# Side-chain swaps in a nanobody against a Methanocella zinc ribbon protein

The target is a zinc ribbon domain-containing protein from Methanocella.

Target sequence: MSELLAKVDMVAQSIELYEDELRIQLLMARKHVIPLKDIVDLEFRRAWFFLAGKLVVVYRENDTLKKVYLPFNFLVGRCVESLVAIMIERLAYVYGNKEAIEFLQMADDAGGMVQCPYCSSMISPEMLICPGCGTPKR

Starting nanobody, numbered sequentially: QVQLVESGGGLVQPGRSLRLSCAASGYDYDFLLMAWYRQAPGKQRELVASILLNGTTRYADSVKGRFTISRDNGKNTVYLQMNSLKPEDTAVYYCNVWRRNYWGQGTQVTVSS

Backbone model:
């Protein structure tokens, strides 16, 4: 049984981090259960009083890349930030490293991914069209 | 689009201090992890220090107690305060950020008696 490491409950949604999976419940949507081994990228924007924060989880499902977005307000922002910090350390461990920096280094070297000049998504150099924004690569 | 600009390097005598800065731009999100690496001539690039968005730090054993990493999240800037510099700290220093295969030109630090 995977152990719960962190949880943030919000009015209409929640995020739970377990030892080997991330669970996200969104309003009017099915629960997302994402194994940590399938997470390939995280993007995070802190909440401000006037601007919602956002967590983007990019993961592999059936050989395709999927994204799930978790918006959050300023009141829970530090709790989400704390959960994300724990998740980064767990991702490093899941990918066979003990520290978050090794996960970052390994991901930079894996598959030769490059940054899309238009949307900043990490993409395979073999792709002709960026999966993040649809722009032709060139 | 992400740009990393390192600065603050120079030639100093052993025992002196330098403060490196790296300004990151061109990214709409916060960088979850920012780090300093260094590469001496003929050697592989090595991790010096890292800092998470929440302030958690890690250091290579060779610099622990002498170097301090910090960040200004409002400016997407990471710093490396290098105290008690030794000749073996001579290298080009690079900053790097979460999930980005991008390296700037770095900043040269030379510690010479």
């Amino acid at each position: 049984m995977s152990e719960l490491l962190a949880k943030v409950d919000m009015v209409a949604q929640s995020i739970e981090l377990y030892e080997d999976e991330l669970r996200i419940q969104l309003l009017m949507a099915r629960k997302h259960v994402i194994p940590l081994k399938d997470i390939v990228d995280l993007e995070f924007r802190r909440a401000w009083f006037f601007l919602a924060g956002k967590l983007v989880v990019v993961y592999r499902e059936n050989d395709t890349l999927k994204k799930v977005y978790l918006p959050f307000n300023f009141l829970v922002g530090r709790c989400v930030e704390s959960l994300v910090a724990i998740m980064i350390e767990r991702l490093a461990y899941v990918y066979g490293n003990k520290e978050a920096i090794e996960f970052l280094q390994m991901a930079d070297d894996a598959g030769g991914m490059v940054q899309c000049p238009y949307c900043s998504s990490m993409i395979s150099p073999e792709m002709l069209i960026c999966p993040g924004c649809g722009t032709p690569k060139r | 689009q992400v740009q990393l600009v390192e600065s603050g390097g120079g030639l100093v005598q052993p025992g002196r201090s330098l403060r490196l800065s790296c300004a990151a731009s061109g990214y709409d999100y916060d960088f979850l992890l920012m780090a300093w690496y260094r590469q001496a001539p003929g050697k592989q690039r090595e991790l010096v220090a890292s800092i998470l968005l929440n302030g958690t730090t890690r250091y290579a054993d060779s610099v622990k107690g002498r170097f301090t990493i910090s960040r200004d999240n409002g400016k997407n800037t990471v710093y490396l305060q290098m105290n008690s510099l030794k000749p073996e700290d001579t290298a080009v220093y690079y900053c790097n950020v979460w999930r980005r295969n991008y390296w700037g030109q770095g900043t040269q630090v030379t510690v010479s008696s």

All structures and binding effects described here, however plausible, are computed rather than measured.

## 1. R58L/R99K

Binder R58, in CDR2, forms a salt bridge with target E89. In CDR3, R99 pairs with target D41, hydrogen-bonds to the V40 backbone and touches A107. Predicted affinity decreases sharply, and no reliable binding geometry emerges. Leucine cannot pair with glutamate and lysine offers fewer hydrogen bonds than arginine, so either swap could be responsible.

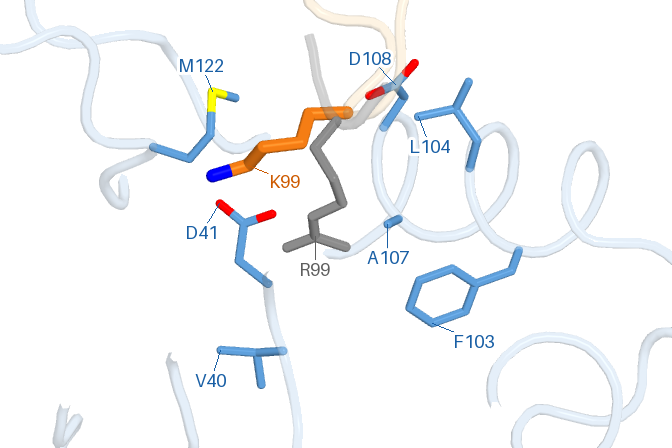
R99K near target V40, D41 and A107, with the old side chain gray, the new one orange and target residues blue. The close-ups each come from a single predicted structure, whose polar contacts are dashed; a bond that most other predictions lack is treated as absent in the text.

## 2. A35T/N54F

A35 in CDR1 only grazes target I101, while N54 in CDR2 rests against target A85. The candidate is far less likely to bind, by the model, and cannot be placed with confidence. Both side chains grow, so crowding is possible.

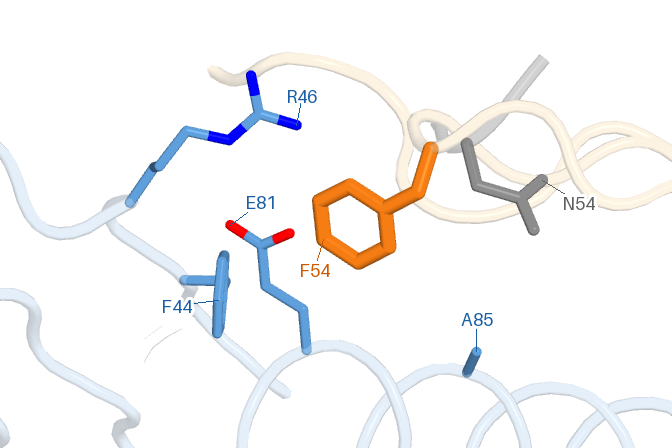
N54F beside target F44, R46, E81 and A85.

## 3. D30T/R100K

D30 in CDR1 hydrogen-bonds to the backbone of target F44 and R46 and forms a salt bridge with R46. R100 in CDR3 has no lasting contact. The pair is predicted to impair binding severely, leaving the docking uncertain. Losing the aspartate is the likelier cause.

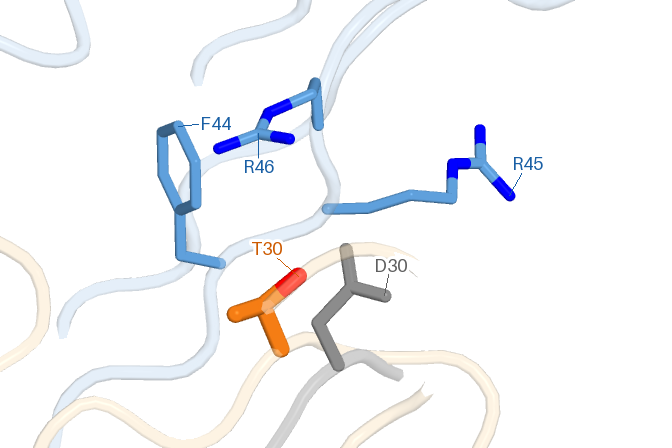
D30T beside target F44, R45 and R46.

## 4. D30E/N101P

D30, the partner of target R46, changes along with CDR3 residue N101, which brushes target M113 and M122. These swaps are predicted to destabilize the complex greatly, and no dependable arrangement is found. Glutamate keeps the charge, so its extra length or proline's backbone constraint may be at fault.

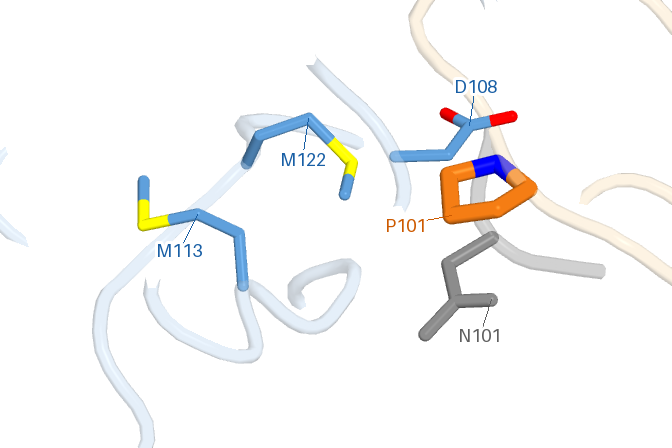
N101P near target D108, M113 and M122.

## 5. L53I/Y59K

In CDR2, L53 lies against target F44, R46 and E81, while Y59 makes no stable contact. Predicted affinity increases, and this candidate becomes the parent.

I53 keeps those neighbors and adds a backbone hydrogen bond to target R46, while K59 pairs with target D109. The nanobody shifts, bringing L52 against target E89 and W98 against target L91, although Y29, D30 and L33 lose some packing. Either new polar contact could contribute.

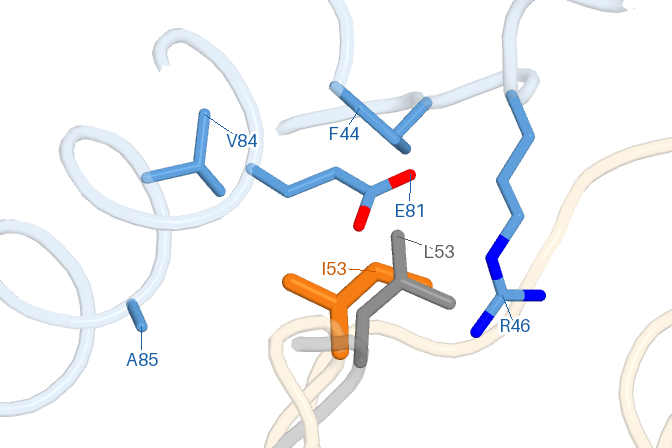
L53I among target F44, R46, E81, V84 and A85.

## 6. L32P/R100K

L32 in CDR1 sits in a hydrophobic patch of target L42, F44, V84 and I88, whereas R100 has no regular partner. By the model, the candidate is less likely to bind. The nanobody moves, and P32 reaches only target I88. K100 gains a salt bridge with target D41, apparently too little compensation in this setting.

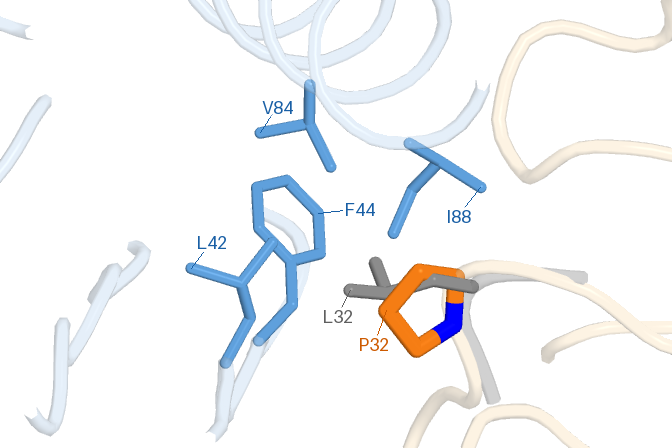
L32P facing target L42, F44, V84 and I88.

## 7. L52Y/R100K

L52 in CDR2 contacts A85, I88 and E89 on a target helix, and R100 remains unengaged. The swaps are predicted to stabilize the complex, and both pass into the new parent.

Y52 preserves the packing and hydrogen-bonds to target E89, K100 pairs with target D41, and the repositioned N54 hydrogen-bonds to target S82. Tyrosine plausibly suits this partly nonpolar, partly acidic surface by offering both a ring and a hydroxyl, though its effect is not isolated.

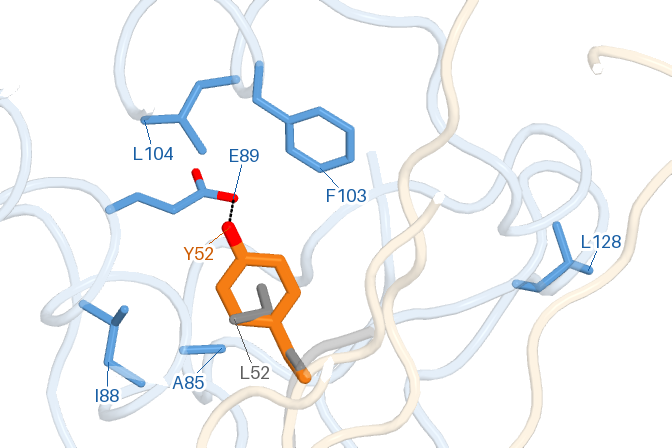
L52Y alongside target A85, I88 and E89.

## 8. L32Y/W98F

L32 contacts target L42, F44, V84 and I88, and W98 in CDR3 lies against target L42, I88 and L91. Predicted affinity decreases steeply, with no trustworthy placement. Tyrosine may overfill one part of this hydrophobic surface, or phenylalanine underfill the other.

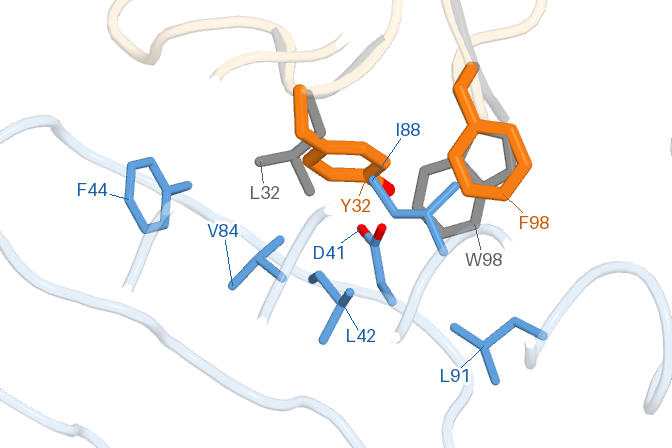
L32Y/W98F near target L42, F44, V84, I88 and L91.

## 9. R58V/K59W

In the parent, R58 pairs with target E89, touches L104 and hydrogen-bonds to its backbone. K59 shares a backbone hydrogen bond with target A107. The model finds the candidate much less likely to bind. The nanobody shifts and neither new residue holds a contact, suggesting that this end of CDR2 has lost its anchor.

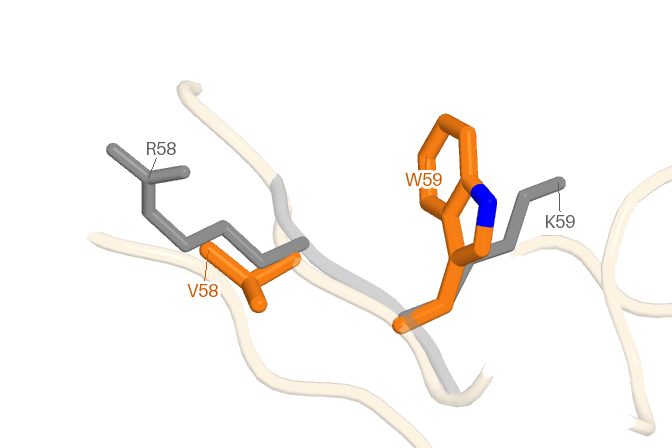
R58V/K59W, with the parent superposed on the candidate.

## 10. N54H/R58I

N54 touches target E81 and hydrogen-bonds to S82, while R58 engages target E89 and L104. A large predicted destabilization follows. In the altered orientation, H54 keeps its packing without the hydrogen bond, I58 disengages, and R99 loses a hydrogen bond to target Y95. These polar losses probably add up.

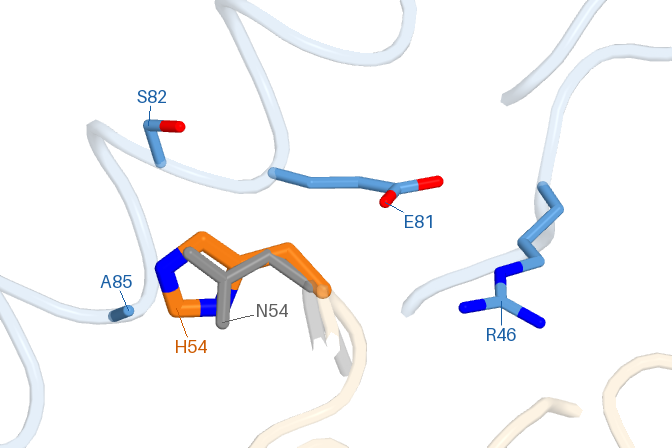
N54H beside target R46, E81, S82 and A85.

## 11. L32K/N54H

L32 occupies the hydrophobic patch around target I88, and N54 bonds to target S82. The combination is predicted to impair binding heavily, and its position on the target is unresolved. Burying lysine among nonpolar residues would be costly, and histidine may again miss the serine.

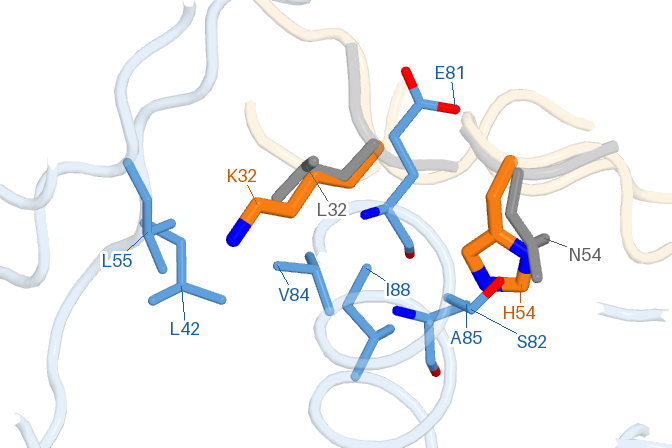
L32K/N54H near target L42, E81, S82, V84 and I88.

## 12. Y29S/I53Y

Y29 in CDR1 covers target E43, F44 and K54, while I53 nestles against target F44, R46 and E81. Predicted affinity decreases greatly, and no convincing complex forms. Serine gives up a broad contact surface, and tyrosine may be too bulky at 53.

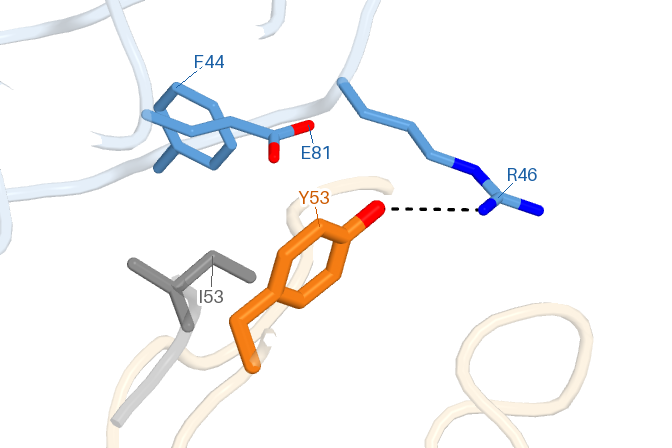
I53Y beside target F44, R46 and E81.

## 13. Y52L/I53L

These swaps restore the starting leucines where Y52 hydrogen-bonds to target E89 and the I53 backbone to target R46. The candidate is much less likely to bind, according to the model.

Both bonds disappear as the nanobody moves, as do the N54 contacts with target E81 and S82 and a D28 backbone bond to target R45. Since K59 and K100 remain, Y52 and I53 appear important as a pair.

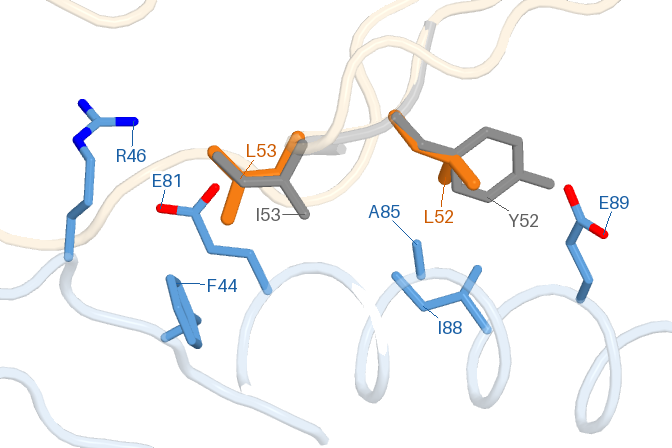
Y52L/I53L near target F44, R46, E81, A85, I88 and E89.

## 14. L32P/N101D

L32 contacts target L42, F44, V84 and I88, while N101 now has no persistent partner. The swaps are predicted to improve binding, and the candidate becomes the parent.

P32 again touches only target I88, and D101 makes no lasting contact. The nanobody resettles: framework L47 gains a backbone hydrogen bond to target E99, D61 meets target M106, and R99 releases target Y95. Local contacts do not explain the gain. Given candidate 6, proline's effect may depend on the surrounding sequence, or D101 may act indirectly.

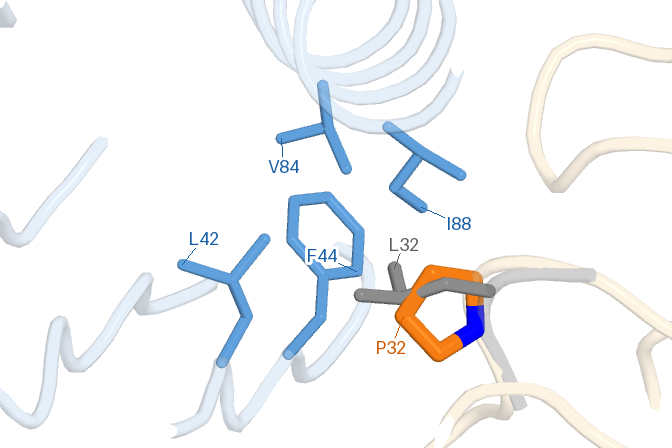
L32P opposite target L42, F44, V84 and I88.

## 15. D30S/R58I

D30 bonds to the backbone of target F44 and R46. R58 pairs with target E89 and lies across F103, L104 and A107. The swaps are predicted to destabilize the complex severely, and no binding mode is well supported. They may loosen both CDR1 and CDR2 at once.

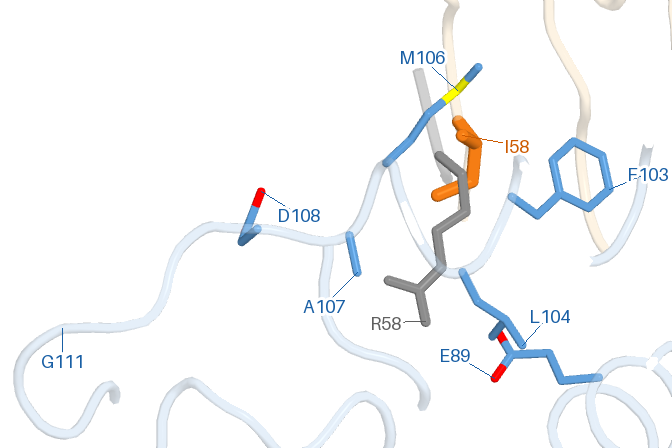
R58I near target E89, F103, L104 and A107.

## 16. T57V/W98Y

T57 in CDR2 has no sustained contact, whereas W98 covers target L42, I88 and L91. Predicted affinity decreases drastically, and the placement is unreliable. As in candidate 8, a smaller ring may fill this site poorly, although the valine could also contribute.

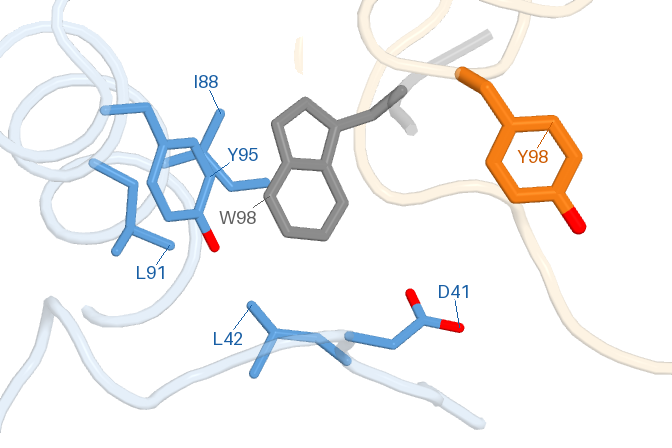
W98Y beside target D41, L42, I88, L91 and Y95.

## 17. D30N/R58K

D30 holds the target strand at F44 and R46, and R58 spans target E89, F103, L104 and A107. Though conservative, the swaps are predicted to impair binding greatly.

N30 retains the aspartate's contacts. K58 keeps the salt bridge and target F103 but loses L104 and A107, and D61 leaves target M106. Positive charge at 58 may be insufficient without broader packing, or the charge lost at 30 may matter.

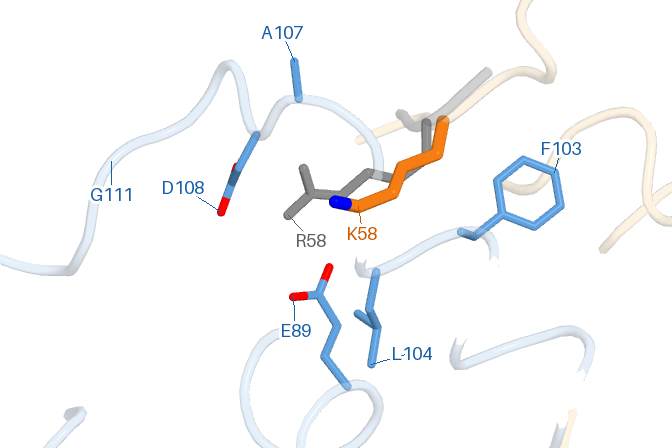
R58K near target E89, F103, L104 and A107.

## 18. S50H/R58H

S50 in CDR2 just reaches target F103, which R58 also contacts along with E89, L104 and A107. Predicted affinity is essentially unchanged, and the parent is retained. H50 rests against target F103, while H58 hydrogen-bonds to target E89 and preserves arginine's packing. With H50 present, a flat, polar side chain seems able to replace the salt bridge.

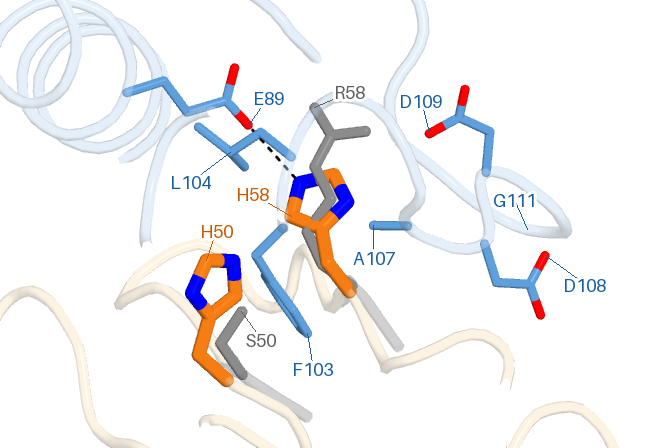
S50H/R58H near target E89, F103, L104 and A107.

## What the target wants from a binder

The best design is candidate 14, carrying L32P/L52Y/L53I/Y59K/R100K/N101D. Its interface is modelled with confidence, and its predicted affinity is far above that of the start.

Final sequence: QVQLVESGGGLVQPGRSLRLSCAASGYDYDFPLMAWYRQAPGKQRELVASIYINGTTRKADSVKGRFTISRDNGKNTVYLQMNSLKPEDTAVYYCNVWRKDYWGQGTQVTVSS

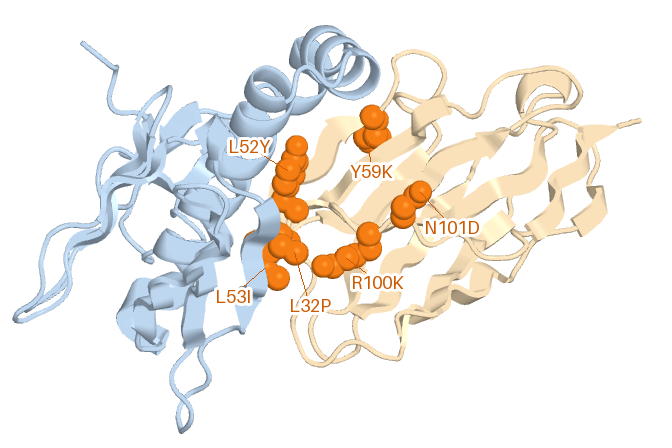
The final complex, with the target pale blue, the binder pale orange and side chains that differ from the start as orange spheres.

Along the target strand, the predictions favor binder Y29 over E43 to R45 and D30 against the F44 and R46 backbone. Binder R99 bonds to the target V40 backbone, and K100 pairs with target D41. On the helical face, they favor Y52 for packing and a hydrogen bond to target E89, I53 beside target F44 and R46, and a small, polar N54 for target S82.

The hydrophobic site at target L42, I88 and L91 appears to need the large ring of W98. Binder position 58 is best served by a side chain that both bonds to target E89 and covers F103, L104 and A107: arginine, or histidine alongside H50. Position 32 accommodates leucine or, in the final context, proline.

The predictions disfavor replacing D30, aliphatic residues at 58, smaller rings at 98, bulky rings at 53 or 54, and lysine or tyrosine at 32. Because every swap was tested with another, these single-position preferences remain inferences.